The target was a bacterial lipoprotein, possibly a single domain of it.

Target sequence: MVQGVTLRAIQLAMDDFLPWNTHPPRDADDSQKCLYQRESYDVFTSPGPEGVMFVSVIPNPERCDLGGPPILDVSATYAIDVRGWRILAVRQ

Starting nanobody, numbered sequentially along the chain: QVQLVESGGGLVQAGGSLRLSCAASGFTIDGYSFAWYRQAPGKEREWVAAISKDGSEIKYADSVKGRFTISRDNAKNTVYLQMNSLKPEDTAVYYCYVAYRVGYWGQGTQVTVSA

Predicted structure:
Amino acid sequence: MVQGVTLRAIQLAMDDFLPWNTHPPRDADDSQKCLYQRESYDVFTSPGPEGVMFVSVIPNPERCDLGGPPILDVSATYAIDVRGWRILAVRQ
Amino acid sequence: QVQLVESGGGLVQAGGSLRLSCAASGFTIDGYSFAWYRQAPGKEREWVAAISKDGSEIKYADSVKGRFTISRDNAKNTVYLQMNSLKPEDTAVYYCYVAYRVGYWGQGTQVTVSA
């Protein structure tokens, strides 16, 4: 079950991480194209300080071949203000 | 809005040097990892070099170790690739990549190394 507050926080994070009009580069291979699909990511939430939810966006290696060097972390963690509905911080 | 623009490519003789620049706009590069990739005609895009978000970790593909140096200048919002001892097999379009959000690519700059 995903609660409506959690769903809205996830949507805010994903709209920032991978905006709907985002396209892979012109010469992208299949692995790169895969990373520009929202379903290629797993989303994790955890509670933060009062009024804050953390939302982590992590590529699923079962869906995309992530063939870059390990220091190129494509995951992101968002701190979401669930009272004012804004992004407080993003860590990658 | 987020944009990476590569420059510094061109035609150079084997043994020569070039310095590529990747100028970022739409965000501050502080805290984000960068990489250079290259793609020769008919080949898959291959990783060349990467630099961590604080510059403390740098990695190179075996084919360029000792010849190429990646660096960053956060004050200029720019990442560089110094390419020395160039060989014809280094001929490719070179792309800058940043691990910002989903990830963004530049349009590329052509490097051509003549025998």

All structures and binding outcomes here were computed, and none was measured in an assay.

## Variant 1: S33K and A50Y

Binder S33, in CDR1, hydrogen-bonded to the backbone of target I71 and lay against L72. Binder A50, in CDR2, touched target P69, I71 and L72. Per the model, S33K with A50Y probably boosted affinity, and this variant became the running best.

K33 formed a salt bridge with target D73. Y50 touched only I71, which binder E57 no longer contacted. The new charge pair or the broader aromatic surface may have outweighed the lost contacts, but neither swap was tested alone.

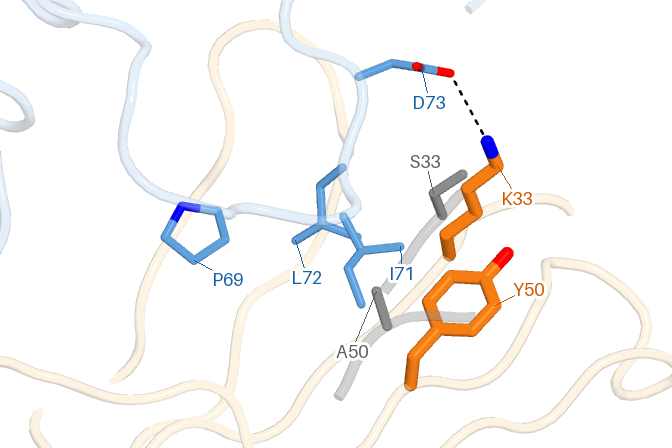
S33K and A50Y beside target P69, I71, L72 and D73, with old side chains gray, new ones orange and target residues blue. Only one of the repeated predictions is pictured each time, with dashes for its possible hydrogen bonds; the description keeps to bonds found in a majority of the models.

## Variant 2: R101K and Y104W

In CDR3, R101 made a salt bridge with target D16, lay against D16, F17 and V90, and hydrogen-bonded through its backbone to Q92. Binder Y104 rested on target T22. Together, the swaps sharply decreased the binder's predicted affinity.

K101 kept the salt bridge and backbone bond but lost V90, while W104 only grazed target T22 and Y36. Either loss of packing could have contributed.

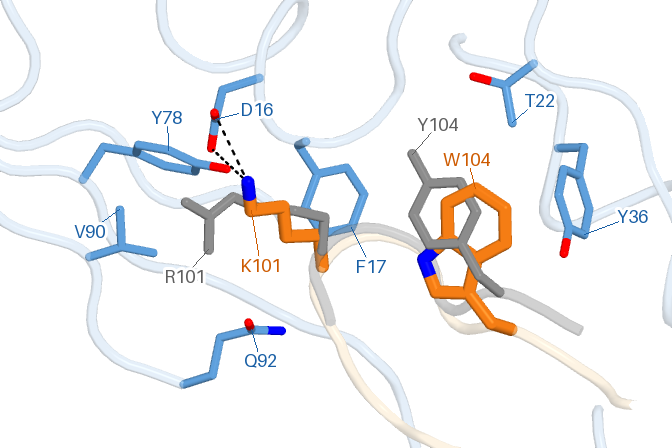
R101K and Y104W with target D16, F17, T22, Y36 and V90.

## Variant 3: Y50A and V102P

Binder Y50 touched target I71. V102, in CDR3, shared a backbone-to-backbone hydrogen bond with target F17 and nestled against F17, L18 and Y36. Computed affinity after Y50A and V102P stood far below that of the running best.

The model could not place this variant reliably. Alanine at 50 had been tolerated in the starting design, so proline was the likelier cause. It lacks an amide hydrogen and restricts the backbone, which could have spoiled the pairing with F17.

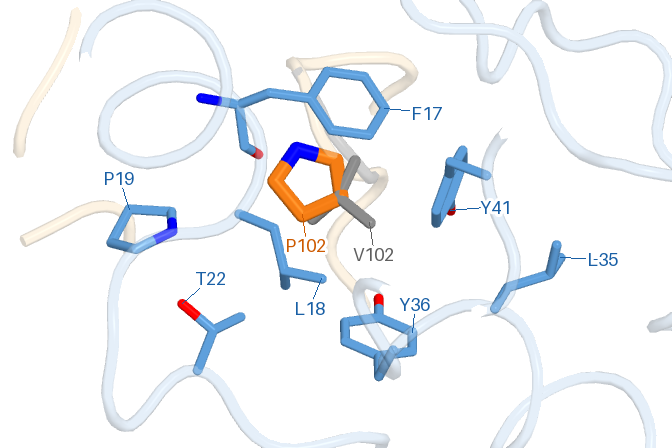
V102P, laid onto the earlier design's pose, near target F17, L18 and Y36.

## Variant 4: R101K

This swap stood alone, replacing the binder arginine that contacted target D16, F17, V90 and Q92. The model indicated severely impaired binding.

Lysine again preserved the D16 salt bridge and the Q92 backbone bond, and again missed V90. Positive charge was apparently not enough: arginine's longer reach and flat guanidinium group probably fitted this surface better. This swap could by itself have accounted for the drop in variant 2.

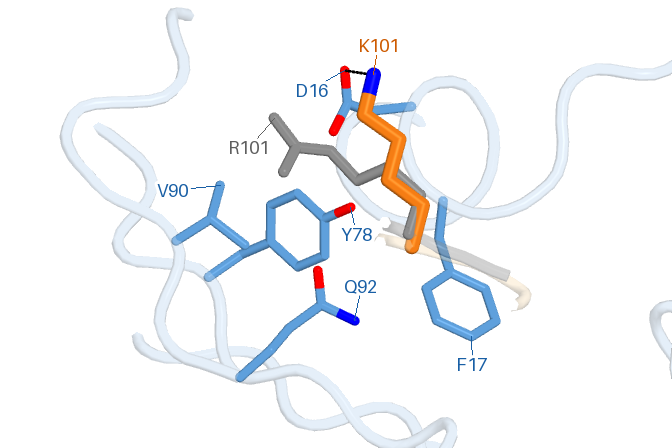
R101K among target D16, F17, V90 and Q92.

## Variant 5: A99R and Y104I

Both positions were in CDR3, where A99 only brushed target D73 and Q92, and Y104 lay on target T22. In the prediction, the pair seemed to hurt binding badly.

R99 hydrogen-bonded to the backbone of target I71 and D73 and leaned on L72 and D73, while I104 made no lasting contact. Losing the ring at T22 may have been costly, or the bulky arginine may have strained CDR3. The added hydrogen bonds did not make up the difference.

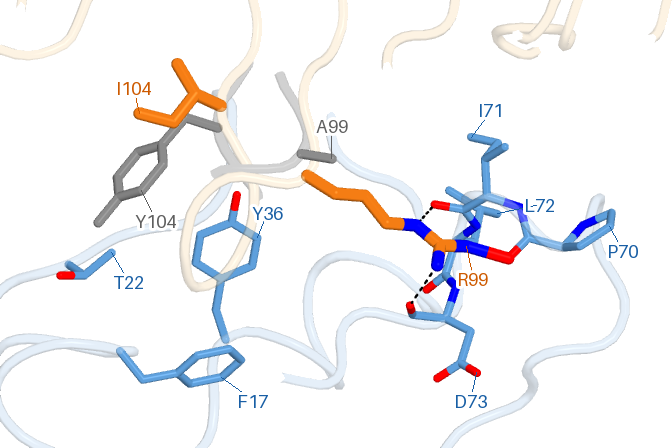
A99R and Y104I with target T22, I71, L72 and D73.

## Variant 6: R101S

A small polar residue replaced the binder arginine that paired with target D16 and covered F17 and V90. With R101S present, the binder's hold was expected to loosen greatly.

No dependable binding arrangement emerged. Serine is short and uncharged, so it presumably supplied neither the salt bridge nor the packing.

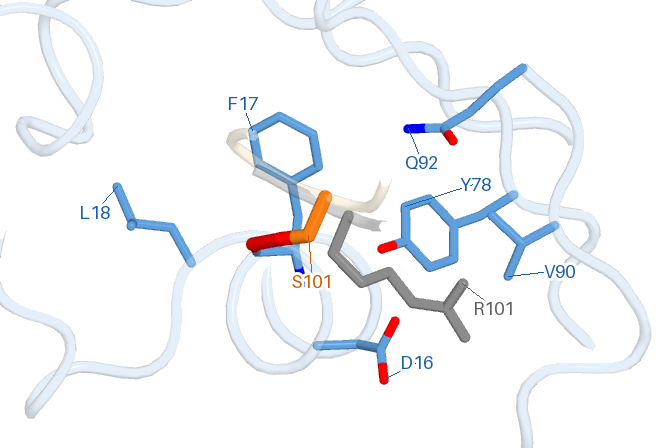
R101S near target D16, F17, V90 and Q92.

## Variant 7: A35R and Y97F

A35, in CDR1, had no stable target contact in the running best. Y97, in CDR3, sat against target L72. Per the model, A35R with Y97F probably lowered affinity.

R35 gained a salt bridge to target D73, but F97 left L72 and only skimmed V74, and binder Y50 lost target I71. A further positive charge near D73 seemed a poor trade for hydrophobic contact with this loop, although the share of each swap remained unknown.

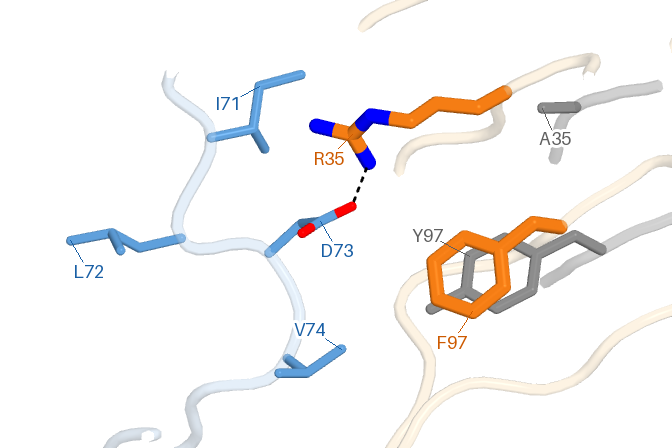
A35R and Y97F beside target I71, L72, D73 and V74.

## Variant 8: G103D

G103, in CDR3, hydrogen-bonded through its backbone to Y36, on a target helix. The G103D change greatly decreased the binder's modelled affinity.

The position of the binder on the target became uncertain. Glycine permits a close approach and backbone angles that other residues resist, so aspartate may have crowded Y36 or bent the loop away.

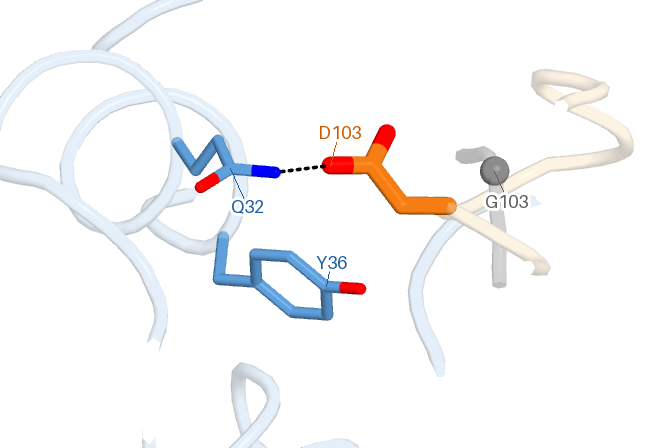
G103D near target Q32 and Y36.

## Variant 9: Y100L and G103Y

Binder Y100, in CDR3, had only a glancing contact with target Q92, and binder G103 made the backbone bond to target Y36. Predicted affinity after both swaps stood far below that of the running best.

No trustworthy complex was obtained. A large ring at 103 would fit the crowding suggested by G103D, but Y100 might also have supported the loop's shape, so the cause was not isolated.

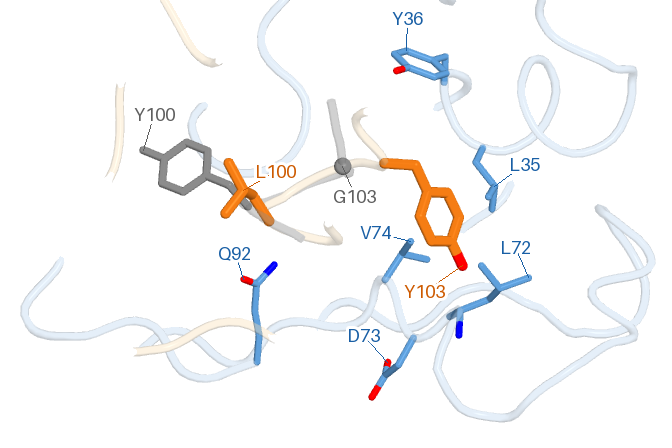
Y100L and G103Y with target L35, Y36 and Q92.

## Variant 10: R101A

This swap cut the binder side chain that contacted target D16, F17 and V90 back to a methyl group. The model returned strongly impaired binding.

As with serine, it found no convincing placement. Alanine could in principle still make the backbone bond to target Q92, which suggested that the side chain was what anchored this position.

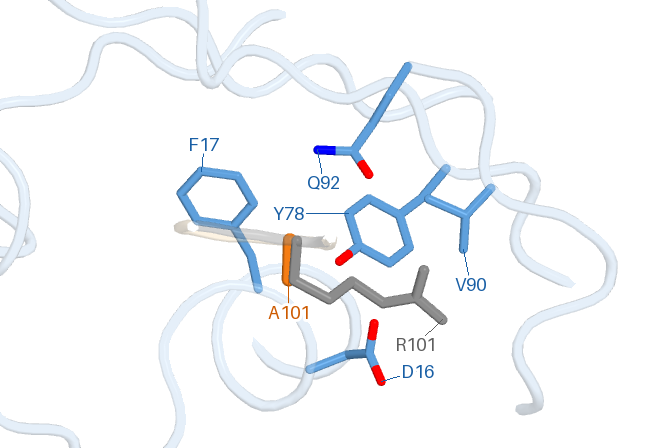
R101A near target D16, F17, V90 and Q92.

## Variant 11: R101M

Methionine offered a long, neutral chain where binder R101 had bridged to target D16 and lain along F17 and V90. In the calculation, R101M seemed to hurt binding severely.

The binding geometry was left unresolved. Methionine had length without charge, and lysine had charge without the V90 contact, so the site probably needed arginine's combination of charge and shape.

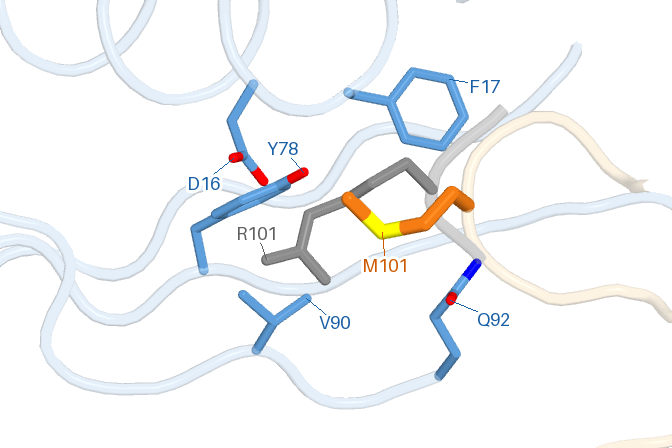
R101M among target D16, F17, V90 and Q92.

## Variant 12: Y97W and V102S

Binder Y97 contacted target L72. Binder V102 paired with the backbone of target F17 and touched F17, L18 and Y36. With both swaps present, the binder's hold was predicted to loosen.

W97 kept L72 and added target V74. S102 retained F17 and L18 and made a further hydrogen bond to the F17 backbone. However, it lost Y36, and binder G103 lost its bond to that residue too. Valine's nonpolar branch may have helped seat the loop against Y36, though an effect of W97 could not be excluded.

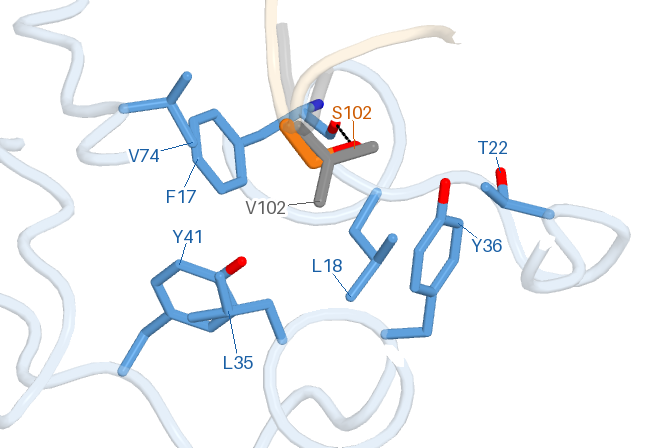
V102S beside target F17, L18 and Y36.

## Variant 13: K33N and V102D

Binder K33 formed the salt bridge with target D73, and binder V102 sat among target F17, L18 and Y36. Per the model, K33N with V102D probably lowered affinity by a wide margin.

This variant could not be positioned with confidence. Asparagine removed the charge facing D73, while aspartate would have put a charge into hydrophobic surroundings, where shedding water is costly. Either or both could have been responsible.

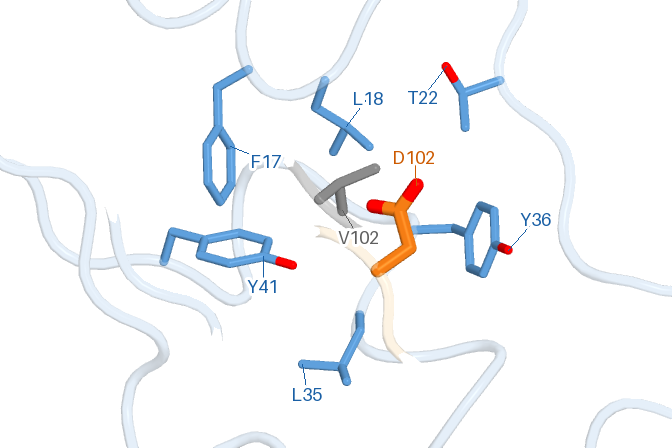
V102D near target F17, L18 and Y36.

## Variant 14: Y32H

Binder Y32, in CDR1, made only faint contact with Q92, the last residue of the target chain. The Y32H change increased the binder's predicted affinity, and the variant became the running best, with K33 and Y50 retained.

H32 likewise only brushed Q92, so its contacts did not explain the gain. The smaller ring may have let neighbouring loops settle differently, but that was conjecture.

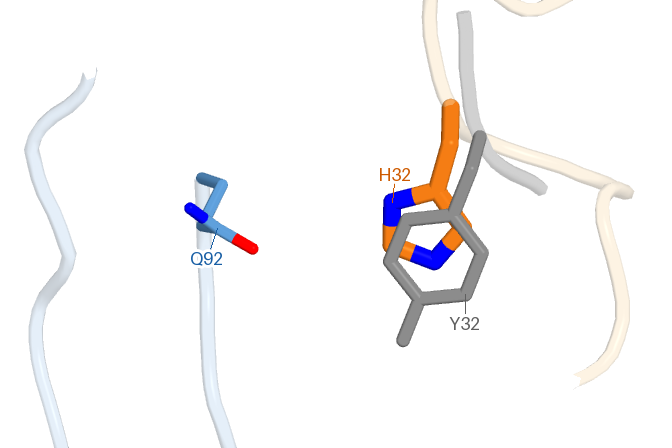
Y32H beside target Q92.

## Variant 15: V102W

Tryptophan replaced the binder valine that paired with the backbone of target F17 and fitted against F17, L18 and Y36. Modelled affinity after V102W stood far below that of the running best.

The model settled on no reliable arrangement. Tryptophan is hydrophobic but much larger than valine, and it probably could not fit while the backbone stayed paired with F17.

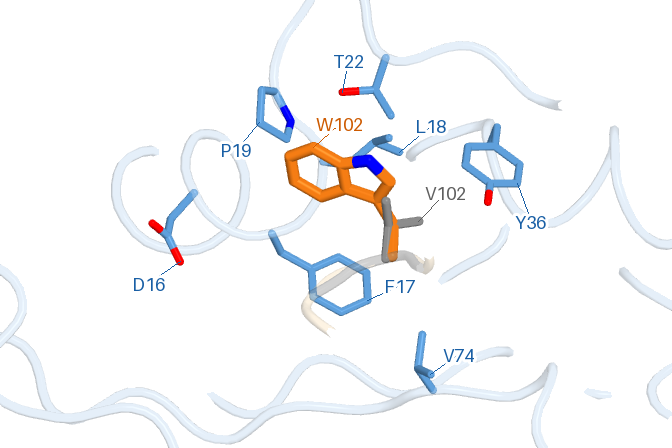
V102W, laid onto the earlier design's pose, near target F17, L18 and Y36.

## Variant 16: A35F and G103M

Binder A35 lacked any persistent target contact, while binder G103 made its backbone bond to target Y36. The model indicated heavily impaired binding for A35F with G103M.

No credible complex resulted. Methionine, like aspartate and tyrosine, added a side chain where there may have been no room, although the bulk of F35 could also have interfered.

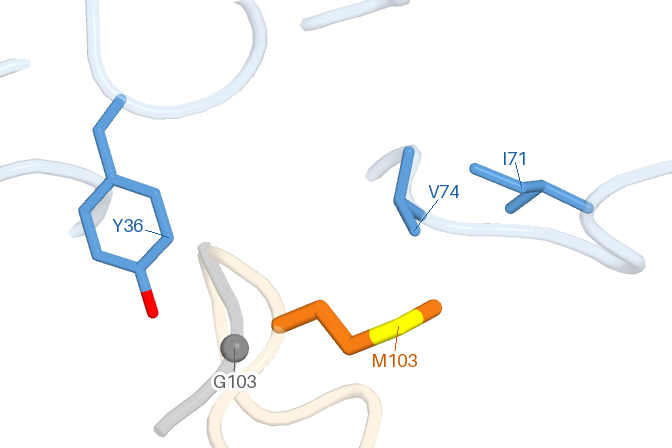
G103M near target Y36, I71 and V74.

## The best design and what the target favored

The overall best was variant 14, carrying Y32H, S33K and A50Y: QVQLVESGGGLVQAGGSLRLSCAASGFTIDGHKFAWYRQAPGKEREWVAYISKDGSEIKYADSVKGRFTISRDNAKNTVYLQMNSLKPEDTAVYYCYVAYRVGYWGQGTQVTVSA

It was predicted to bind far better than the starting design, with moderate confidence in its interface. The K33 salt bridge and the Y50 contact seen earlier were not among its steady contacts, so the structural basis of the gain remained uncertain.

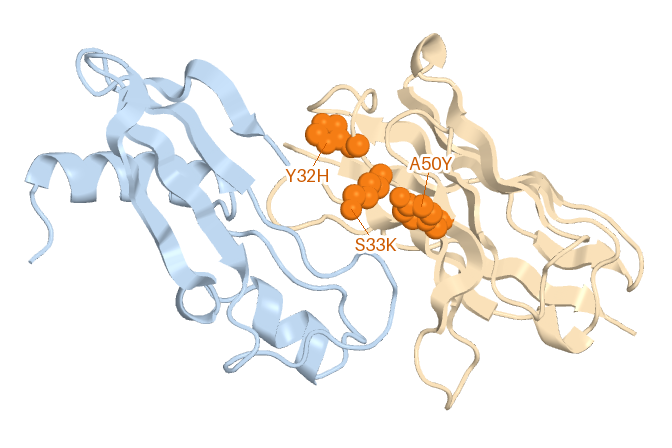
The final complex, with the target pale blue, the binder pale orange and side chains that differ from the start as orange spheres.

The predictions favored leaving the core of CDR3 intact. Binder position 101 needed arginine, pairing with target D16 and lying across F17 and V90. Position 102 favored valine, compact and nonpolar, against target F17, L18 and Y36, with its backbone bonded to F17. Position 103 favored glycine, with its backbone bonded to target Y36.

Around that core, the best design placed aromatic residues on the target's loops: Y97 on I71 and L72, Y104 on T22, W47 on P70, and W105 on P25, with a hydrogen bond to Y36. Binder R45 also touched target P25, and binder K53 bonded to the backbone of target Q92. The predicted gains came from CDR1 and CDR2, through histidine at 32 and the pairing of lysine at 33 with tyrosine at 50.

The predictions argued against replacing R101, even with lysine, against adding a side chain at 103, and against bulk at 102. Variants with proline or a polar residue at 102, or a large residue at 35 or 99, also fared worse, though each carried a second swap. New salt bridges and hydrogen bonds were not favored in variants that also gave up existing packing.